Reading a nanobody interface on a pyridoxamine 5'-phosphate oxidase family protein

The target is a pyridoxamine 5'-phosphate oxidase family protein from Micrococcaceae, possibly a single domain of it. Its site consists of a helix near the N terminus, a short strand with its flanking loops, and a later helix. The binder is a nanobody, numbered sequentially rather than by an antibody scheme. All structures and binding effects described here are computed, and none is measured.

Target sequence: MSVEITDHMAKVLDEQLAFIATSSSDGAPNIGPKGSIGVLDDTALIYDETTGGQTLDNIQEGSQIVIAVVDRQWKNGYRFTGRAEILDAGDIFDQRVAARKARGKTPQICSVLIHLDDISTFRPV

Starting nanobody: QVQLQESGGGLVQAGDSLRLSCTTSGSTFSIYRMGWFRQAPGEEREFGASIISTGITNYADSVKGRFTISRDNAKNTVYLQMNSLKAEDTAVYYCAAAVVGVKIGDEGGFYWGQGTQVTVSS

Predicted structure:
């Protein structure tokens, strides 16, 4: 079954803070907000890693990624599951560095491309 | 850097249609989410619509169903087709661009055009 990103999923990601969950190789969970998560194309999300903390460490150890986001009215939630590709050079990385610089922000450590394996929906409680 | 030039604004009657265009220069058009915002007199600028290079769109509830955003990647141009215009659609319309991931409310993350006036009379 192929992953399909709907217009509403893109809208919610464009508007709301999303949270990214990873785990260490020992299974320790980690979750944090990422303010730059967006839809790159039909099957992928992307974000900028700026802090280099536990999320990046877990990704470098091969963690699966789960992203959760909820719409403003708390009627719909989406869970995106995927695997990471770290971008630390090349066109996409360089252009995101330039966009951050134009906003007065330091370069990201890397950009993380998330190749989606599954999307599920839920109703927030 | 990305530079944006809007066109197509003007004075129209309620119920009319109008098509705005925005051309881009500088950076590669296909890597940006393109969009339209508007600002009515005395109000804060508000999001209208956006589109990424693959055609996924996002519409504000206030314009969904009446406005259609589209893009022509070969011409580096984004369009806003506005149908069934109402007096409350009177505003300056701004073309905007940001790399994907910049939130709609983070206006410092967007490149902005100079705006084009749309006035809808009764």
């Amino acid at each position: 079954m192929s992953v399909e990103i709907t217009d509403h999923m893109a809208k919610v990601l464009d508007e709301q803070l999303a949270f990214i969950a990873t785990s260490s190789s020992d299974g320790a969970p980690n979750i944090g907000p990422k303010g730059s998560i967006g839809v790159l194309d039909d099957t992928a999300l992307i974000y900028d890693e700026t802090t280099g903390g536990q999320t990046l460490d877990n990704i470098q150890e091969g963690s699966q990624i789960v992203i959760a986001v909820v719409d403003r009215q708390w009627k719909n939630g989406y869970r995106f599951t995927g695997r990471a590709e770290i971008l630390d050079a090349g066109d996409i990385f360089d252009q995101r560095v330039a966009a951050r610089k134009a906003r007065g922000k330091t370069p990201q450590i890397c950009s993380v491309l998330i190749h989606l394996d599954d999307i599920s929906t839920f109703r927030p409680v | 850097q990305v530079q944006l030039q809007e066109s197509g604004g003007g004075l129209v009657q309620a119920g009319d249609s109008l098509r705005l265009s925005c051309t881009t220069s500088g950076s590669t058009f296909s890597i940006y989410r393109m969009g339209w915002f508007r600002q009515a007199p005395g109000e804060e600028r508000e999001f209208g619509a956006s589109i990424i290079s693959t055609g996924i769109t996002n519409y504000a509830d206030s314009v969904k169903g009446r406005f259609t955003i589209s893009r022509d990647n070969a011409k580096n141009t984004v369009y806003l087709q506005m149908n069934s215009l109402k007096a409350e659609d009177t505003a300056v319309y701004y073309c905007a661009a940001a790399v994907v991931g910049v939130k709609i409310g983070d206006e410092g993350g967007f490149y902005w055009g100079q705006g084009t006036q749309v006035t809808v009379s009764s």

In the starting model, the target's Asp14 draws in the binder's Arg33, Asn58, Lys103 and Ile104. The binder's Val100 rests on target residues Val39 and Leu40, and its Asp106 forms a salt bridge with the target's Arg103. Each candidate is made from the current lead, initially this design, and compared with it.

What happens with S50G, in CDR2? The candidate ranks far lower. The binder's Ser50 only grazes the target's Asp14, yet with glycine the model finds no reliable binding arrangement. So faint a contact does not explain the drop, though glycine may loosen the base of the loop.

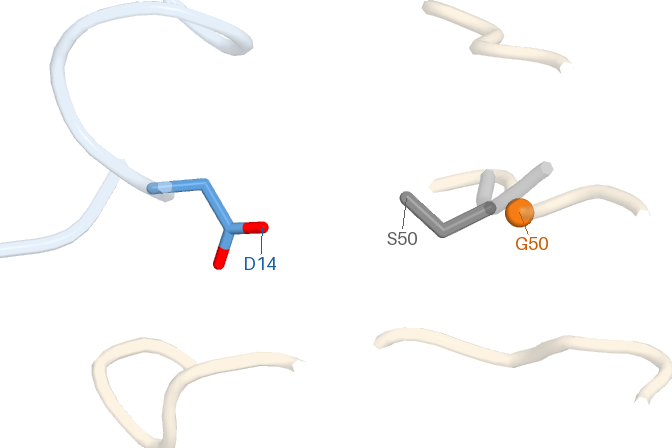
S50G beside target Asp14, with the old side chain gray, the new one orange and target residues blue, as in all close-ups. Here and below, any dashes link polar atoms that lie close in one sampled model; the discussion ignores those that don't recur across predictions.

How does G108Y fare in CDR3? The modelled interface deteriorates sharply. Gly108 of the binder just brushes the target's Arg103, and the tyrosine version cannot be placed with confidence. Perhaps the ring lacks room, or the loop needs a backbone shape that glycine adopts more easily.

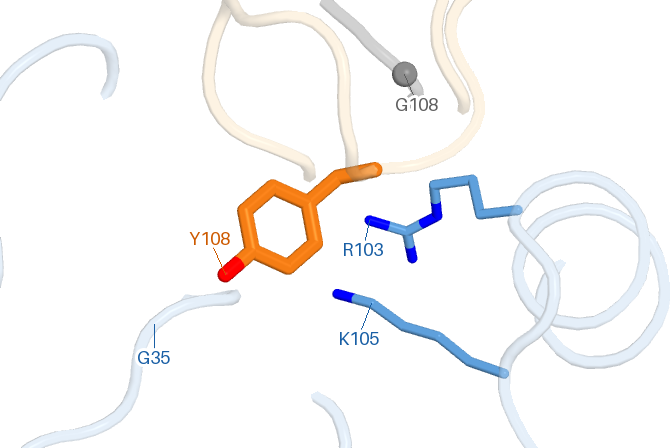
G108Y laid onto the earlier pose, with target Gly35, Arg103 and Lys105.

What does R33K do in CDR1? The ranking stays about level. Like arginine, lysine lies against the target's Asp14 and forms a salt bridge with it, although the binder's Asn58 loses its hydrogen bond to that aspartate. Either positive side chain appears to serve, and the lead keeps Arg33.

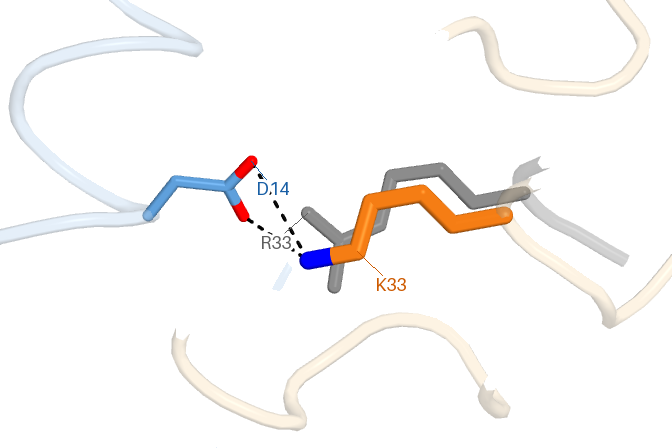
R33K next to target Asp14.

What about T57V in CDR2 together with V100I in CDR3? The pair is inferior by the score. Valine lacks threonine's hydroxyl, and its hydrogen bond to the target's Asp7 runs through the backbone. Ile100 keeps the contact with target Val39 and the backbone bond to Arg96, while exchanging Leu40 for Gly38 and Ile46.

The binder's Thr28 gains a hydrogen bond to target Gln95, but Ile104 loses its backbone bond to Asp14 and Asp106 its bridge to Arg103. Those losses may account for the result, though neither mutation can be singled out.

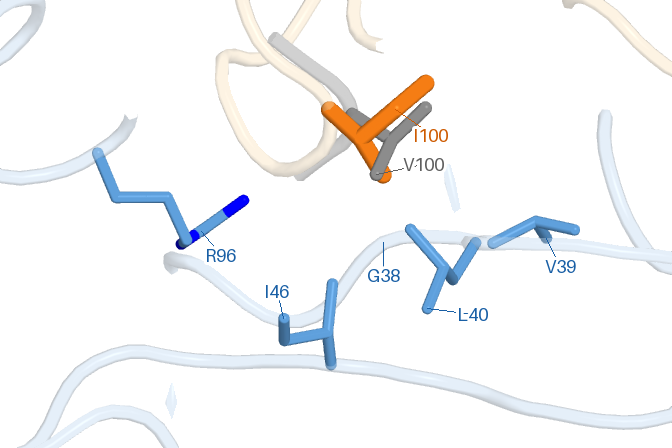
V100I among target Gly38, Val39, Leu40, Ile46 and Arg96.

How do I56V in CDR2 and I104M in CDR3 work out? The modelled interaction gets weaker. The shorter Val56 lies against the target's Asp7 and Ala10 instead of Ile5. Met104 has no lasting contact, whereas isoleucine both touched target Asp14 and bonded to it backbone to backbone.

New hydrogen bonds reach the target's Asp91, Gln95 and Leu40 backbone, while bonds to Asp42 and Asp7 and a contact with Lys11 disappear. The binder seems to settle differently, and the lead keeps both isoleucines.

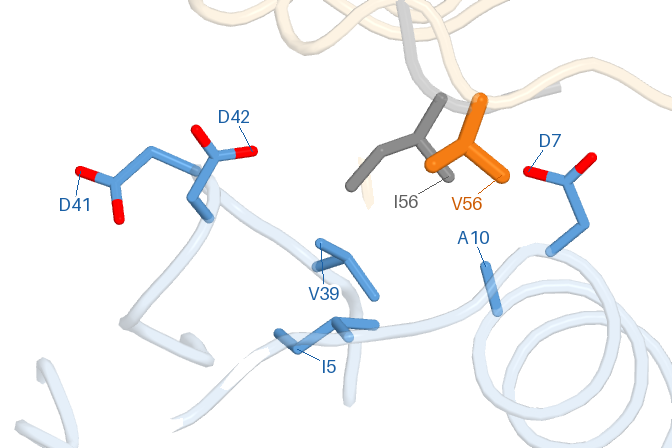
I56V with target Ile5, Asp7, Ala10, Val39, Asp41 and Asp42.

What follows from I52L, in CDR2? This candidate ranks much lower. The binder's Ile52 lightly touches target Val39 and Leu40, and with leucine no dependable pose emerges. The two side chains are equal in size, so isoleucine's branching close to the backbone may be what matters.

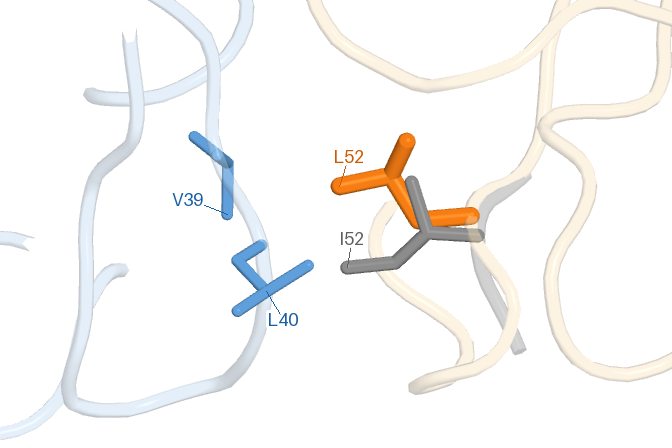
I52L near target Val39 and Leu40.

What is the effect of V99E, in CDR3? The modelled interaction gets stronger. Valine simply rests on the target's Ala99. Glutamate keeps that contact and extends to the target's Arg103, forming a salt bridge as the binder's Asp106 gives up its own. A long acidic side chain plausibly suits this arginine-rich helix, and V99E enters the current lead.

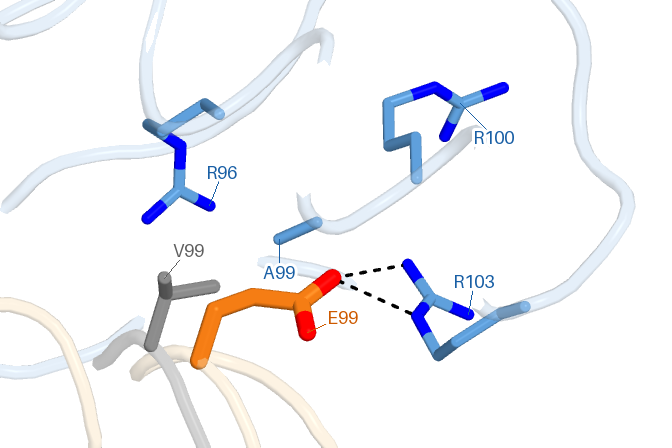
V99E facing target Arg96, Ala99, Arg100 and Arg103.

Where does G55S, in CDR2, leave the design? It ranks far below the lead. Gly55 has no persistent target contact, and serine only skims the target's Asp7 and Asp42. The binder's Ser53 gains a contact with target Asp41 while Thr54 loses one. At target Asp14, Arg33 loses its close packing and Asn58 its hydrogen bond. In this background, the added side chain may shift the loop enough to disturb its neighbors.

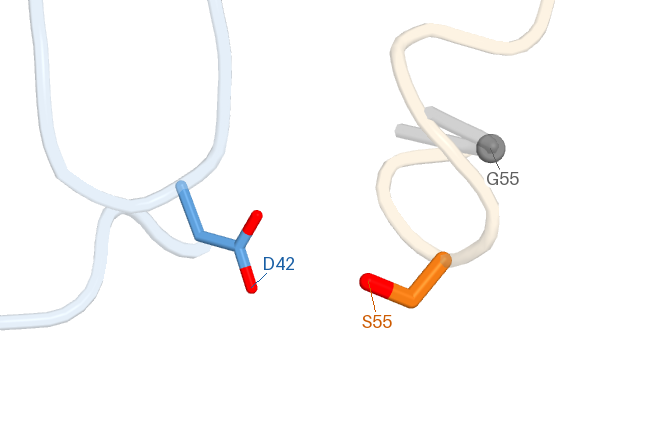
G55S near target Asp42.

How does the model respond to Y32R, in CDR1? The candidate is greatly inferior by the score. The binder's Tyr32 makes only glancing contact with target Ala99, and arginine leaves no trustworthy pose. A positive charge may be unwelcome beside this helix's arginines, or the ring may support the binder's own loops.

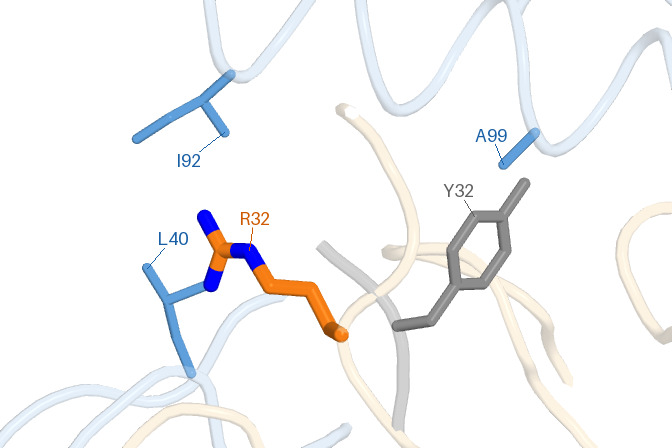
Y32R laid onto the earlier pose, with target Leu40, Ile92 and Ala99.

What comes of S50K and T57K, both in CDR2? The modelled interface deteriorates badly. In the lead, Ser50 sits at the edge of target Asp14 and Thr57 hydrogen-bonds to Asp7, but the double mutant has no convincing placement. Nearby aspartates do not guarantee a home for lysines, which could be crowded or repelled by the target's Lys11. The two effects cannot be separated.

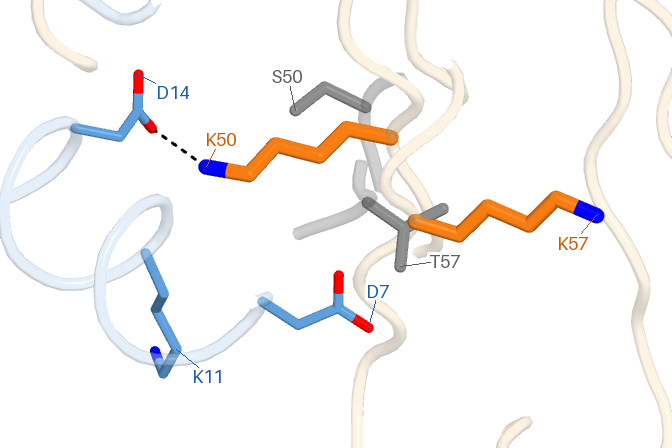
S50K and T57K with target Asp7, Lys11 and Asp14.

And R33Y in CDR1, combined with V100E in CDR3? The ranking falls steeply. The lead's Arg33 bridges to target Asp14, and its Val100 touches Val39 and bonds through the backbone to Arg96. The variant yields no reliable pose. Tyrosine removes a charge partner, while glutamate brings charge to a hydrophobic patch, so either could be responsible.

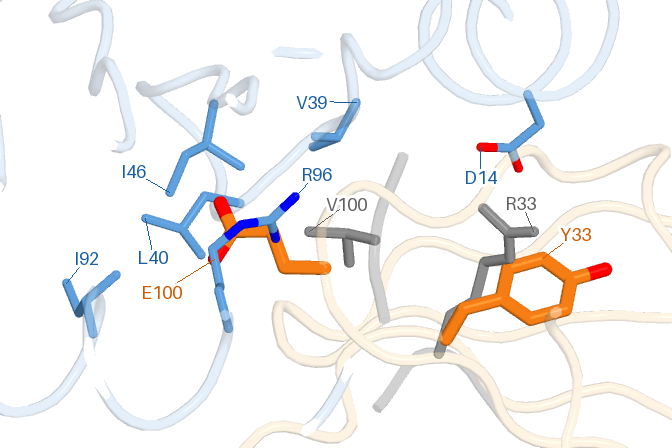
R33Y and V100E laid onto the earlier pose, with target Asp14, Val39, Leu40, Ile46, Ile92 and Arg96.

What does N58Y bring to CDR2? The modelled interface improves. Asparagine touches the target's Lys11 and hydrogen-bonds to Asp14. Tyrosine keeps a bond to Asp14 and spreads across Asp7, Ala10, Lys11 and Asp14, while the binder's Val100 adds contacts with target Gly38 and Ile46. The likely advantage is a broad ring that covers the helix while still offering a polar group. N58Y joins V99E in the current lead.

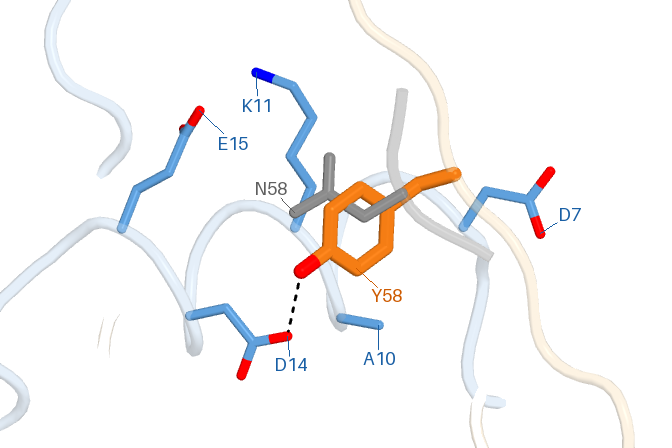
N58Y along target Asp7, Ala10, Lys11, Asp14 and Glu15.

What if the same position changes again, through Y58K? The modelled interaction gets much weaker. Tyr58 covers the helix and bonds to target Asp14, whereas the lysine variant cannot be positioned with confidence. Asparagine and tyrosine are both neutral, which suggests that a positive charge sits poorly beside the target's Lys11. Tyrosine stays.

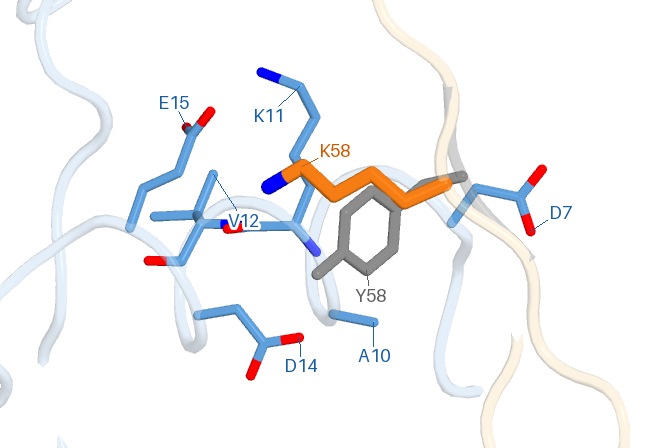
Y58K laid onto the earlier pose, with target Asp7, Ala10, Lys11, Val12, Asp14 and Glu15.

How does I52W fare in CDR2? It ranks far lower. The binder's Ile52 brushes target Val39, Leu40 and Asp41, and tryptophan gives no dependable arrangement. Taken with the leucine result, this suggests a need for a particular shape, which hydrophobicity or bulk alone does not meet.

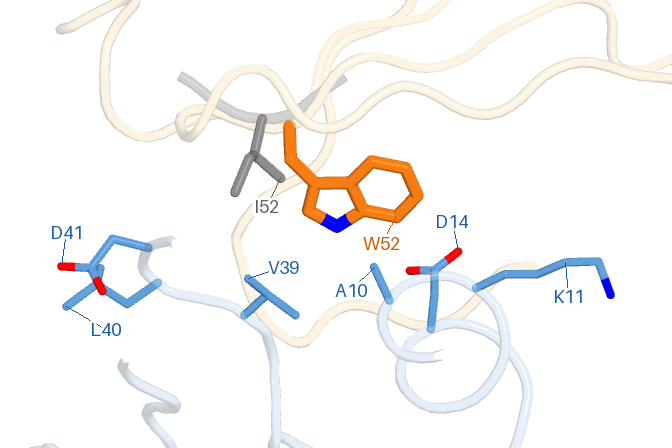
I52W amid target Ala10, Lys11, Asp14, Val39, Leu40 and Asp41.

What happens when G55S in CDR2 is paired with V100A in CDR3? The candidate is superior by the score and becomes the current lead. Ser55 grazes the target's Asp7, where glycine had no steady contact. Ala100 retains the backbone bond to target Arg96 but gives up valine's contacts with Gly38, Val39 and Ile46.

New contacts join the binder's Tyr32 to target Gln95, Ile52 to Val39 and Ile56 to Asp42. Meanwhile Thr54 leaves Asp41, Tyr58 leaves Asp7, and Glu99 loses its bridge to Arg103. A smaller residue at position 100 may let the loops reseat. However, G55S was previously tested before Tyr58 arrived, and V100A is never tested alone, so neither mutation can take the credit.

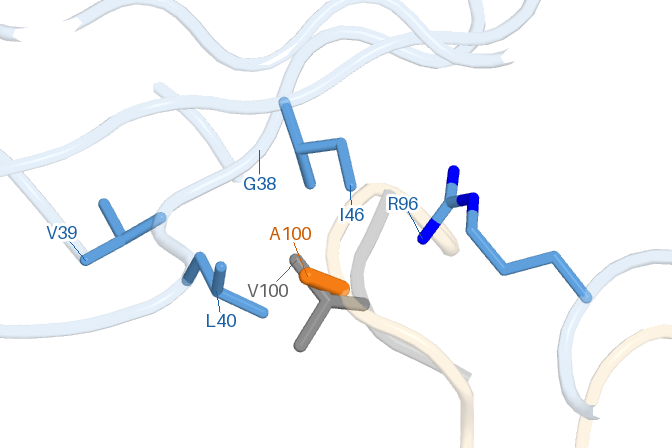
V100A with target Gly38, Val39, Leu40, Ile46 and Arg96.

This design, carrying G55S, N58Y, V99E and V100A, is the best overall. It ranks far above the start, and its predicted interface is confident.

Final nanobody: QVQLQESGGGLVQAGDSLRLSCTTSGSTFSIYRMGWFRQAPGEEREFGASIISTSITYYADSVKGRFTISRDNAKNTVYLQMNSLKAEDTAVYYCAAAEAGVKIGDEGGFYWGQGTQVTVSS

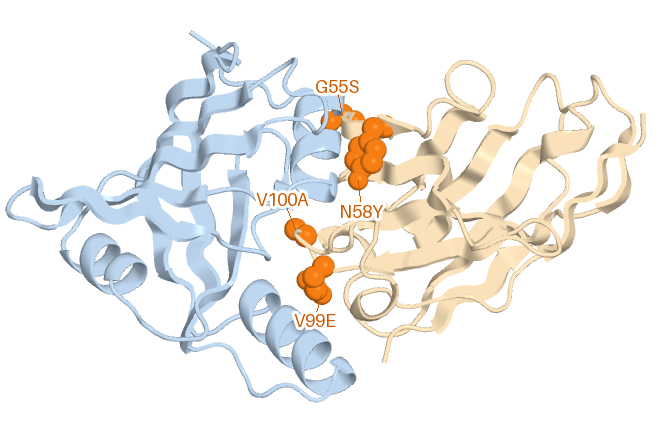
The whole final complex, with the target pale blue, the binder pale orange and the side chains that differ from the start as orange spheres.

What, then, does this target want from a binder? The predictions favor surrounding its Asp14 with a positive residue at binder position 33, a hydrogen-bonding aromatic ring at 58, and Lys103 and Ile104. That lysine also bonds to the target backbone at Leu13, Gln16 and Ile37. Nearby, the binder's Thr57 bonds through its backbone to Asp7, Ile56 meets Ile5 and Asp42, and Ile52 meets Val39.

Along the later helix, the predictions favor acidic side chains. In the best design, the binder's Glu99 hydrogen-bonds to target Gln95, and Asp106 bridges to Arg103. The binder's Ile31 and Tyr32 also lean on Gln95, and a small Ala100, accompanied by Ser55, keeps the backbone bond to Arg96.

The predictions argue against positive charge at binder positions 32 and 58, paired lysines at 50 and 57, and replacing Arg33 while making position 100 acidic. They also favor leaving Ser50, Ile52 and Gly108 in place, since even a residue that scarcely meets the target can be costly to change.